# Side-chain edits in a nanobody against helicase BlpT

Target, helicase BlpT (possibly a single domain): MEDKELITNATQLLSELNKSFQSCKQGRADDIRLQELQNTTLQELKKAEKLNNSILIDLEKFYQRTSLLIGLGSLKLNDQARTAWRNYDKFHYEHVKHVLTLYGPVFGF

Starting nanobody: QLQLVESGGGLVQAGGSMRLSCAASRNIANMVLGWHRQAPGKQRELVAKIEGGVTELADSVKGRFTISRDNTKNTVYLQMNSLKVEDTAVYYCAAFDFSTGRMYWGQGTQVTVSS

Predicted complex (target, then binder):
């Protein structure tokens, strides 16, 4: 898959997550945090020409922080948002997660 | 790969106390750990979490429950005091491991509070 196509796919998947999240967010602290993470990540994707290591690191940080909000936070997602997250999770596993084999476990909160 | 094994659940009378343990198969120093519960017919909810030395408790259990960890034993604990019938649930240990970037869940332990 070409880098340009990968950036387009990532952008589309994260845009759908952001759109579906609007229908279930309630202004709680974790809602605000996820909104900020989505905004920052989509801005970085708009600047990107390819999935270089910098973008891969940004996407991995987004994934880990969002996973923590869903798994060990108070974030509540409806069925539509959960589906969008699962679709991104599949893309992330296939195209992004390998960044950890290049840089190791260096990401933190 | 991380394995989490819960223990300590069972039957207890209302007003009683119970301590749950969650043993991890490897070092937990670089993790956020917590406890969830799922009562019959309800969604799984966060009960408590611990990151480093900072703890957070759900409002429904504040003042009654305490979360702690012992990194030397790779174990996280949930001390439950002043138990109520509505605390009846399957309790799940959960961990987010920064080294793998993944969430892990235990199999759960049943806590039943009788009146």

The site centres on a target helix carrying Y63, Q64, R65, S67, L68, G71 and L72, and the loop that follows at G73 and S74. Target D30, R33, K97, G108 and F109 lie around it.

At the start, binder V32 in CDR1 rests on target L68 and L72. Framework H36 and L46 both touch target L72, and H36 hydrogen-bonds to the backbone of target G71. CDR3 contributes F96, F98 and M103.

Numbering is sequential along each chain and follows no antibody scheme. All structures and binding changes here are computed predictions, not experimental observations. Each round edits the best design so far, the parent sequence.

## Round 1: A95M+T100M

In CDR3, A95 grazes target L72, and T100 grazes target K97 and L100. On this prediction, A95M+T100M would make binding weaker. No reliable pose emerges, so contacts cannot explain the loss.

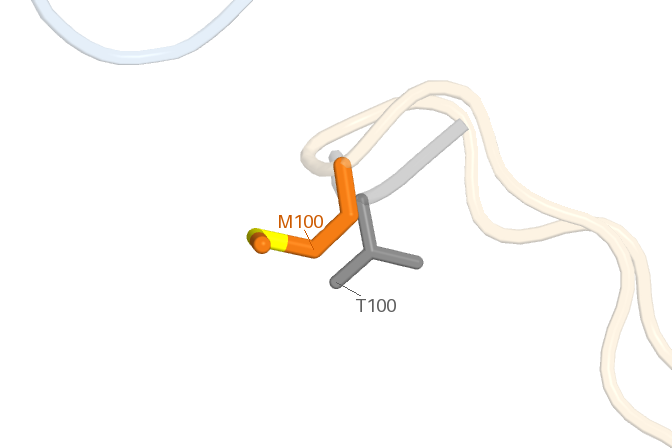
T100M, with the old side chain gray and the new one orange; target residues, blue in close-ups, are too distant to appear here. Dashes in these pictures mark polar contacts in a single prediction; the text follows the consensus of the predictions, so the two can differ.

## Round 2: G34D+G101P

G34 in CDR1 lightly touches target L72, while G101 in CDR3 skims target E60, Y63, Q64 and K97. For this variant, predicted affinity falls relative to the parent sequence. Its placement is uncertain, but a charge beside leucine or a proline-stiffened loop could be responsible.

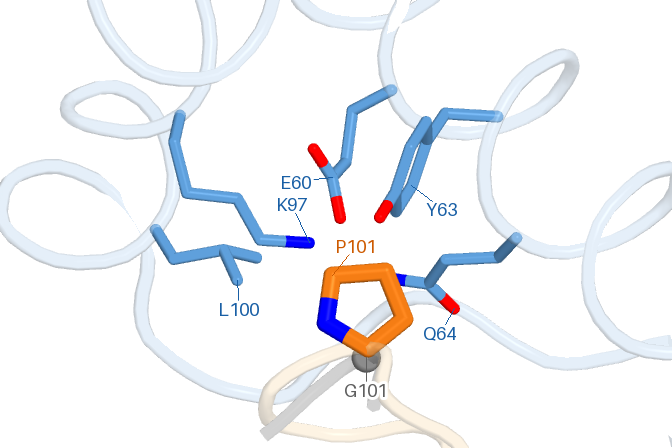
G101P, laid onto the parent pose beside target E60, Y63, Q64, K97 and L100.

## Round 3: K49S+F96S

K49 in CDR2 just reaches target L72 and G73; F96 in CDR3 lies against target Q64, S67 and L68. When binding is modelled, the pair hurts it. There is no dependable pose. Losing the ring plausibly costs packing, though neither edit is isolated.

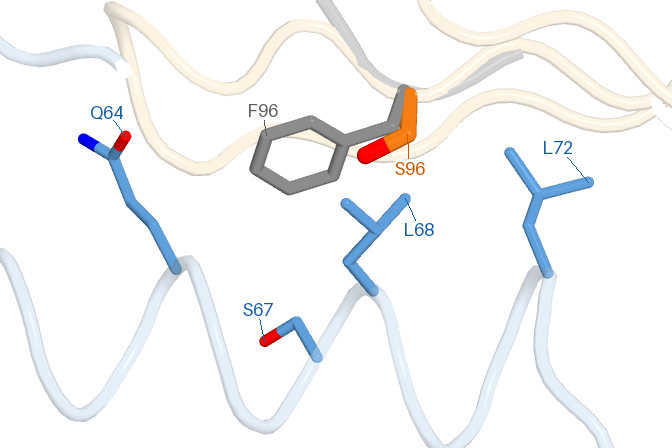
F96S, laid onto the parent pose beside target Q64, S67, L68 and L72.

## Round 4: K49I+R102V

Binder K49 brushes target L72 and G73, and R102 in CDR3 has no lasting contact. On this prediction, K49I+R102V would weaken binding. Two positive charges are gone, but without a trustworthy pose the cause stays open.

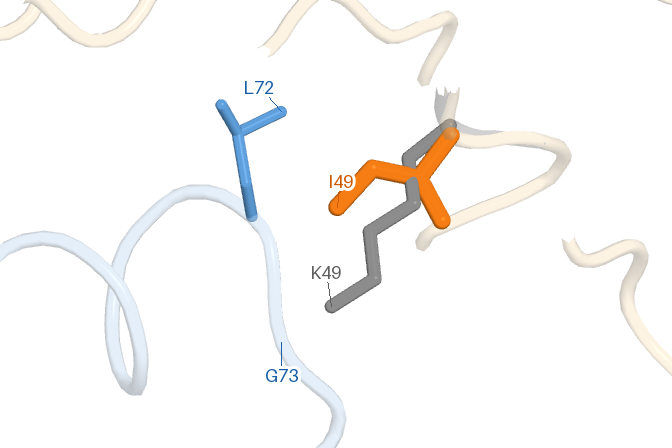
K49I, laid onto the parent pose near target L72 and G73.

## Round 5: M103T

M103 in CDR3 sits against target G71 and L72. For M103T, predicted affinity rises sharply, and the variant becomes the parent sequence.

Threonine keeps both contacts. Binder H36 gains a hydrogen bond to the backbone of target L72, and binder K49 and F96 now pack against that leucine, with F96 giving up target Q64. The shorter side chain probably lets the helix end settle more snugly against its other partners.

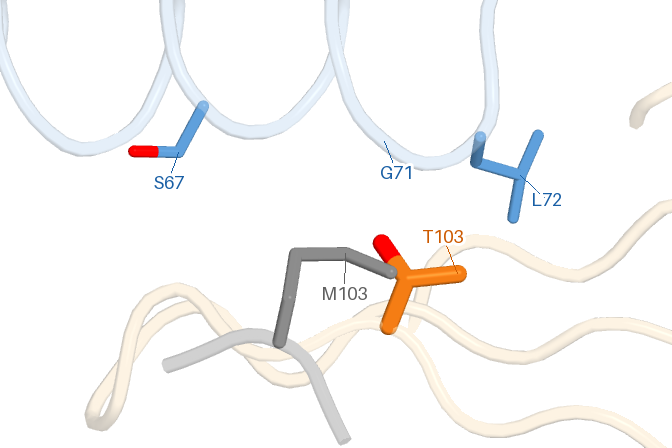
M103T beside target S67, G71 and L72.

## Round 6: G101A

Binder G101 now skims target Y63 and S67. In the model, G101A neither helps nor hurts binding, so it is not kept. The methyl group meets target Y63, but binder S99 loses its backbone hydrogen bond to target K97, and the two effects may cancel.

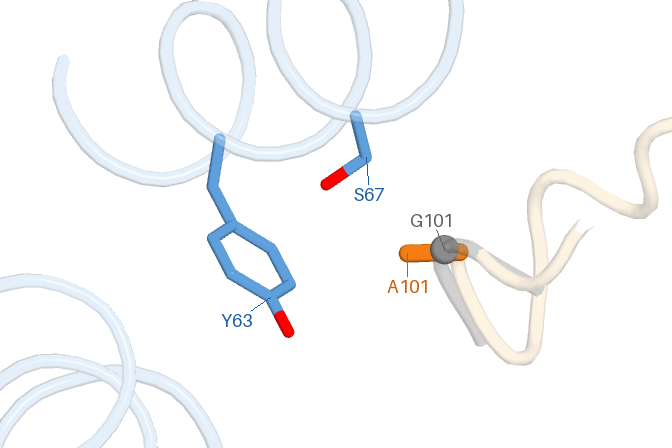
G101A beside target Y63 and S67.

## Round 7: L33M

L33 in CDR1 makes only glancing contact with target L72. On this prediction, L33M would make binding about the same, and leucine stays. Methionine is just as peripheral, which probably explains the indifference.

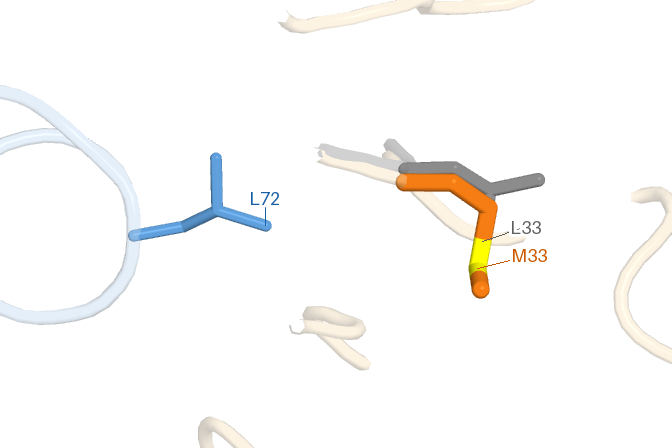
L33M near target L72.

## Round 8: A94V+F98Y

In CDR3, A94 rests on target L72. Binder F98 lies against target Q64, R65 and G108, with a backbone hydrogen bond to Q64. For this variant, predicted affinity falls steeply.

The pose shifts: binder V94 touches target G71 and L72, binder Y98 has no stable contact, and the salt bridge from binder E51 to target R65 breaks. Either valine's branching or tyrosine's hydroxyl could be displacing the loop.

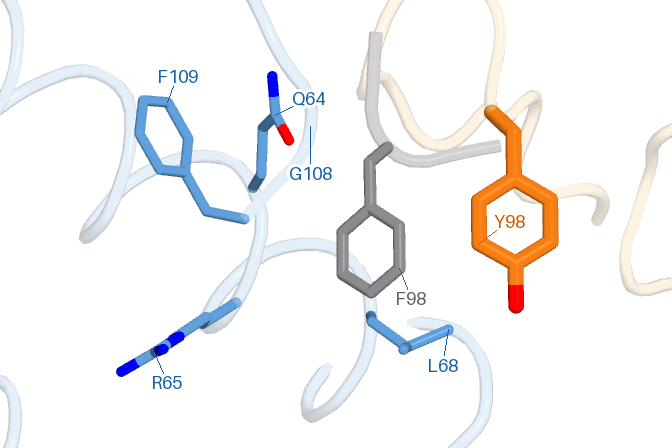
F98Y with target Q64, R65, L68, G108 and F109.

## Round 9: E56I

E56 in CDR2 forms a salt bridge with target R33, while sitting near the like charge of target D30. Evaluated computationally, E56I hurts binding badly.

Isoleucine finds no steady partner. Binder L46 also leaves target G73, and binder F98 loses its bond to target Q64. The salt bridge seems to be worth much more than relief from the nearby repulsion.

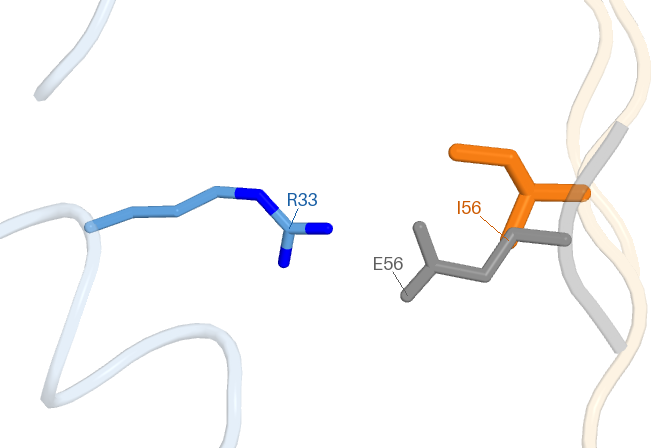
E56I beside target R33.

## Round 10: S99T

S99 in CDR3 makes a backbone hydrogen bond to target K97. On this prediction, S99T would leave binding essentially unchanged, so serine remains. The bond persists, presumably because an extra side-chain methyl matters little to a main-chain interaction.

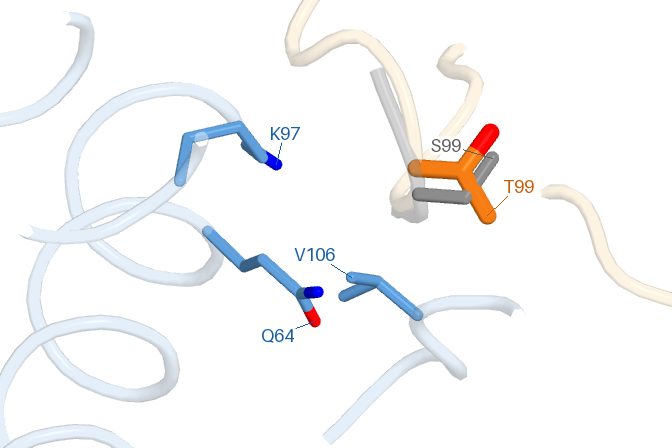
S99T with target Q64, K97 and V106.

## Round 11: F96L

Binder F96 spans target S67, L68 and L72. For F96L, predicted affinity drops far below that of the parent sequence. The nanobody adopts a different pose, in which leucine packs only against target L72. Hydrophobicity alone appears insufficient without the ring's broad, flat face.

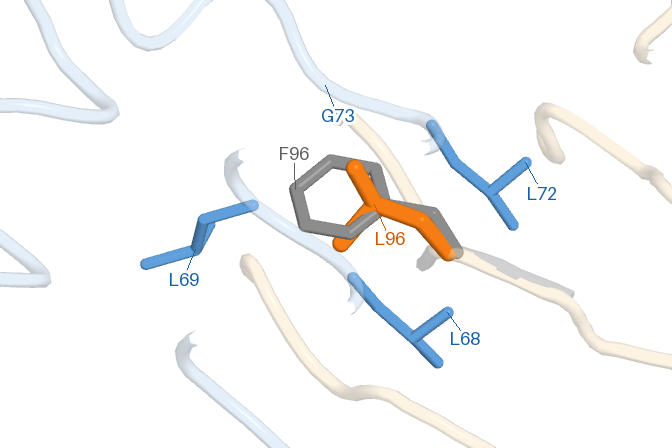
F96L, with the old binder laid onto the new pose, near target L68, L69, L72 and G73.

## Round 12: S99F+T103Y

Binder S99 has its backbone bond to target K97, and binder T103 sits against target G71 and L72. When modelled, the pair hurts binding severely. No convincing pose is found. Crowding at binder position 103 would fit threonine's advantage over methionine, but S99F may contribute.

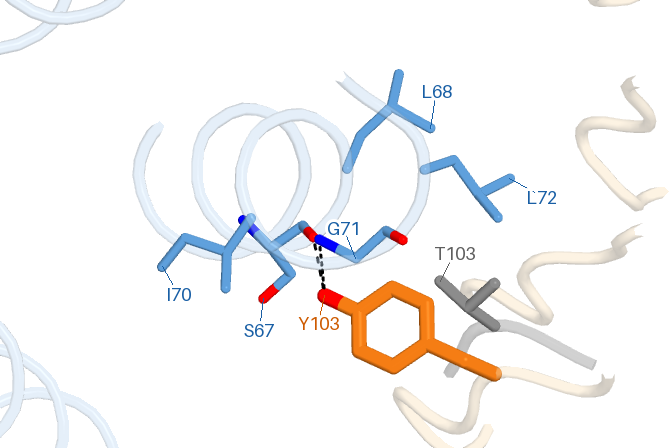
T103Y with target S67, L68, I70, G71 and L72.

## Round 13: D97E+G101A

In CDR3, D97 has no persistent contact, and G101 skims target Y63 and S67. On this prediction, D97E+G101A would make binding stronger, and both edits join M103T in the parent sequence.

Binder A101 meets target Y63, this time without costing the bond to target K97. Binder E97 still has no steady partner. Since G101A alone is neutral, the gain appears to need D97E, by itself or in combination, perhaps through an effect on loop shape.

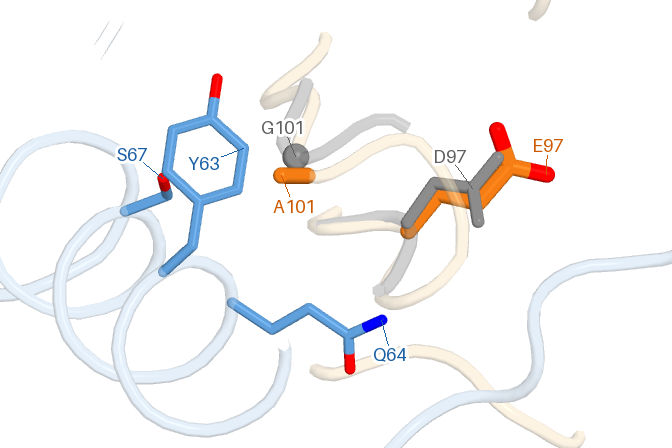
G101A and D97E with target Y63, Q64 and S67.

## Round 14: F96W+F98Y

Binder F96 covers target S67, L68 and L72; binder F98 contacts target Q64, R65, L68 and G108. For this variant, predicted affinity falls.

Tryptophan adds target Q64, but tyrosine retains only target G108, and binder K49, A94 and T103 all come off target L72. The larger rings may prop the interface apart. F98Y has now appeared in two weaker variants, neither of which isolates it.

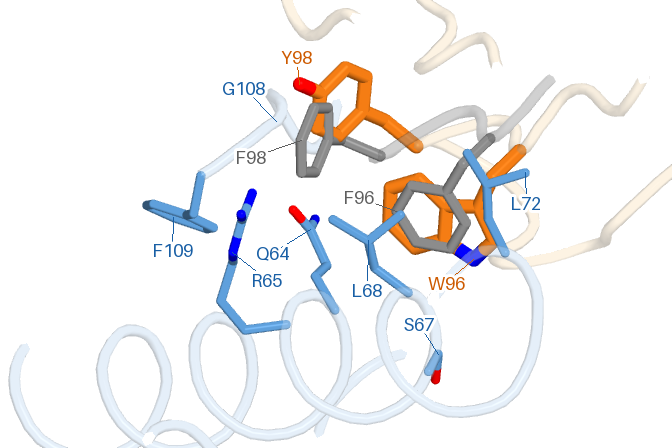
F96W and F98Y with target Q64, R65, S67, L68, L72, G108 and F109.

## Round 15: F96I

The ring of binder F96 lies across target S67, L68 and L72. In the calculation, F96I hurts binding greatly, leaving no well-defined pose. As with leucine, a branched aliphatic chain seems a poor substitute for phenylalanine.

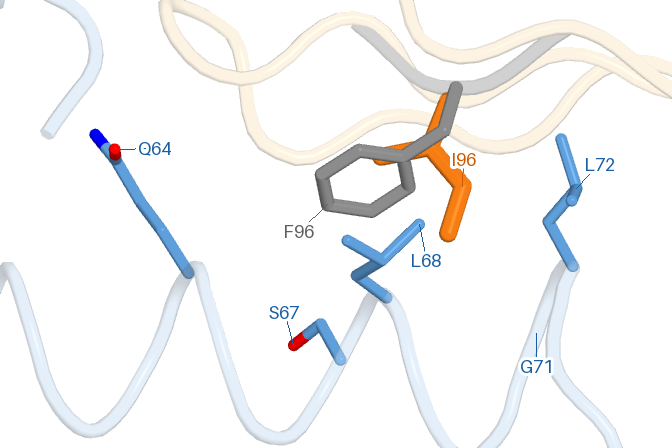
F96I, laid onto the parent pose beside target Q64, S67, L68, G71 and L72.

## Round 16: A94L

Binder A94 touches target L72. On this prediction, A94L would make little difference to binding, and alanine stays. Leucine keeps the same contact, suggesting spare room here. That casts more suspicion on F98Y in round 8, although valine branches differently from leucine.

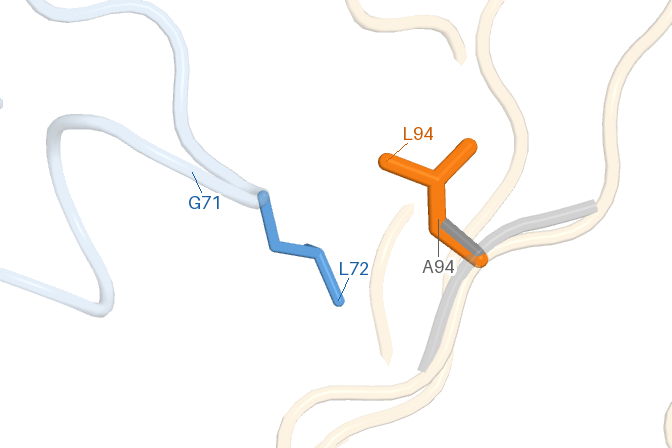
A94L beside target G71 and L72.

## Round 17: E51Q+F98H

E51 in CDR2 pairs with target R65, which binder F98 also contacts, along with target Q64, L68 and G108. For this variant, predicted affinity declines.

In a different pose, glutamine lies against target Q64, S67 and L68, and histidine hydrogen-bonds to target S67 and W85. These contacts apparently fail to repay the lost salt bridge and phenylalanine packing, whose costs cannot be separated.

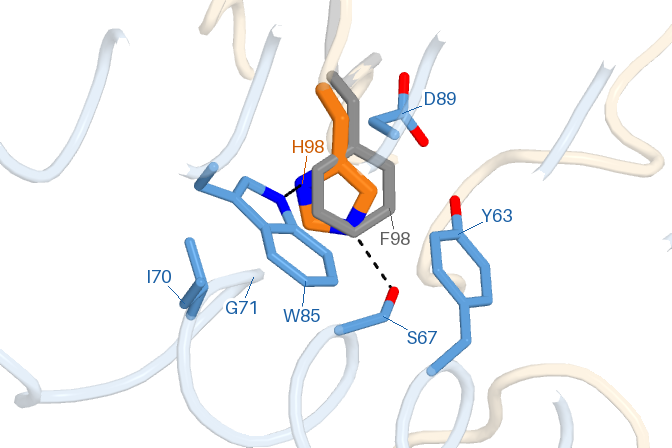
F98H, with the old binder laid onto the new pose, near target Y63, S67, I70, G71, W85 and D89.

## Round 18: A101L

Binder A101 rests on target Y63. Modelling indicates that A101L hurts binding substantially.

Leucine reaches further, adding target Q64 and S67, but the backbone hydrogen bonds from binder F98 and S99 to target Q64 and K97 both disappear. Its bulk probably levers CDR3 away from the surface.

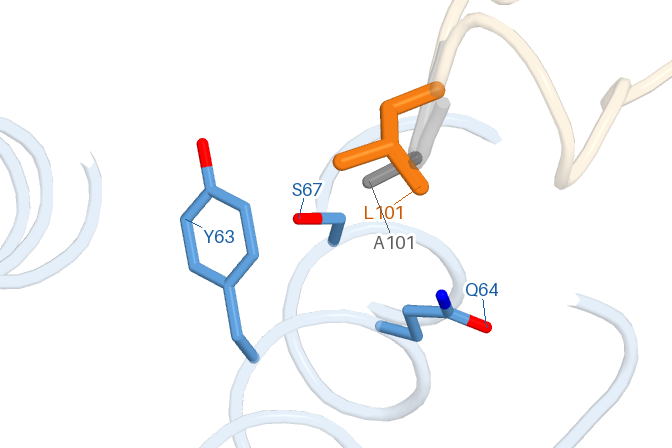
A101L beside target Y63, Q64 and S67.

## Round 19: K49Y+A95Y

Binder K49 lies against target L72, near the like charge of target R33; binder A95 grazes the same leucine. For this variant, predicted affinity falls a long way.

Binder Y49 hydrogen-bonds to target D30 and contacts target L72 and G73. Binder Y95 has no steady partner, and its neighbour A94 loses target L72. These contacts hardly explain so large a loss, though a ring at position 95 might distort the base of CDR3.

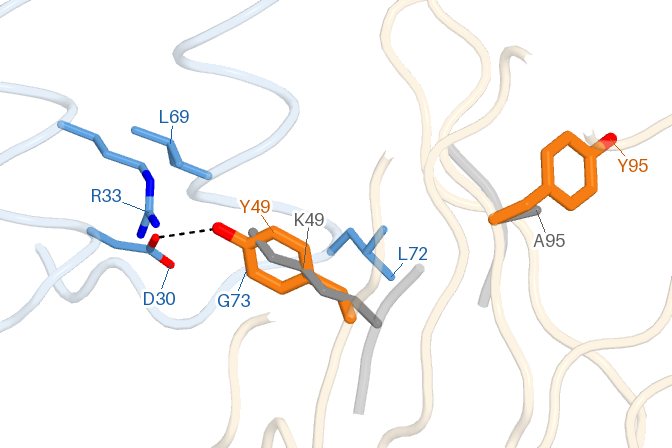
K49Y and A95Y with target D30, R33, L69, L72 and G73.

## The best design and what this target wants

The best design carries D97E+G101A+T103 in CDR3, the threonine coming from M103T. It is predicted to bind far more strongly than the start, with a confidently modelled interface.

Final sequence: QLQLVESGGGLVQAGGSMRLSCAASRNIANMVLGWHRQAPGKQRELVAKIEGGVTELADSVKGRFTISRDNTKNTVYLQMNSLKVEDTAVYYCAAFEFSTARTYWGQGTQVTVSS

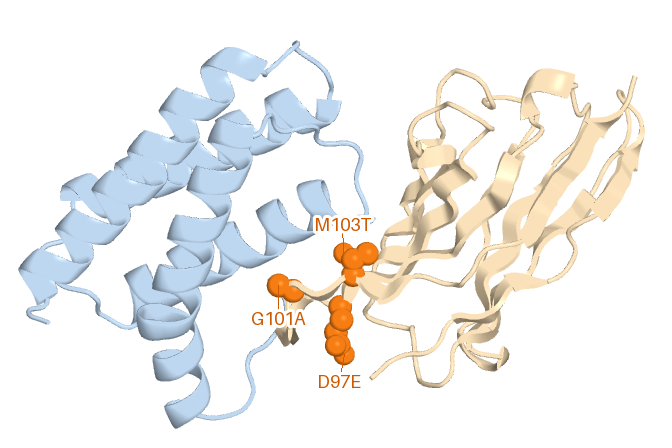
The final complex, with the target pale blue, the binder pale orange and side chains that differ from the start as orange spheres.

The predictions favor a binder that closes around target L68 and L72. Binder V32, K49, A94, F96 and T103 supply that packing, while framework H36 bonds to the backbone of target L72 and framework L46 covers the following loop. Phenylalanine is preferred at binder position 96 and probably at 98. Compact side chains suit the nearby positions: threonine at 103, and alanine at 101 when accompanied by glutamate at 97.

Around this core, the predictions favor acidic residues at binder 56 and probably 51, facing target R33 and R65, together with intact backbone hydrogen bonds from binder 98 and 99. L33M, A94L and S99T are tolerated without benefit. The predictions argue against aliphatic replacements at 96, losing the charge at 56 and adding bulk at 101, and less certainly, on paired edits alone, against large side chains at 95 and 103.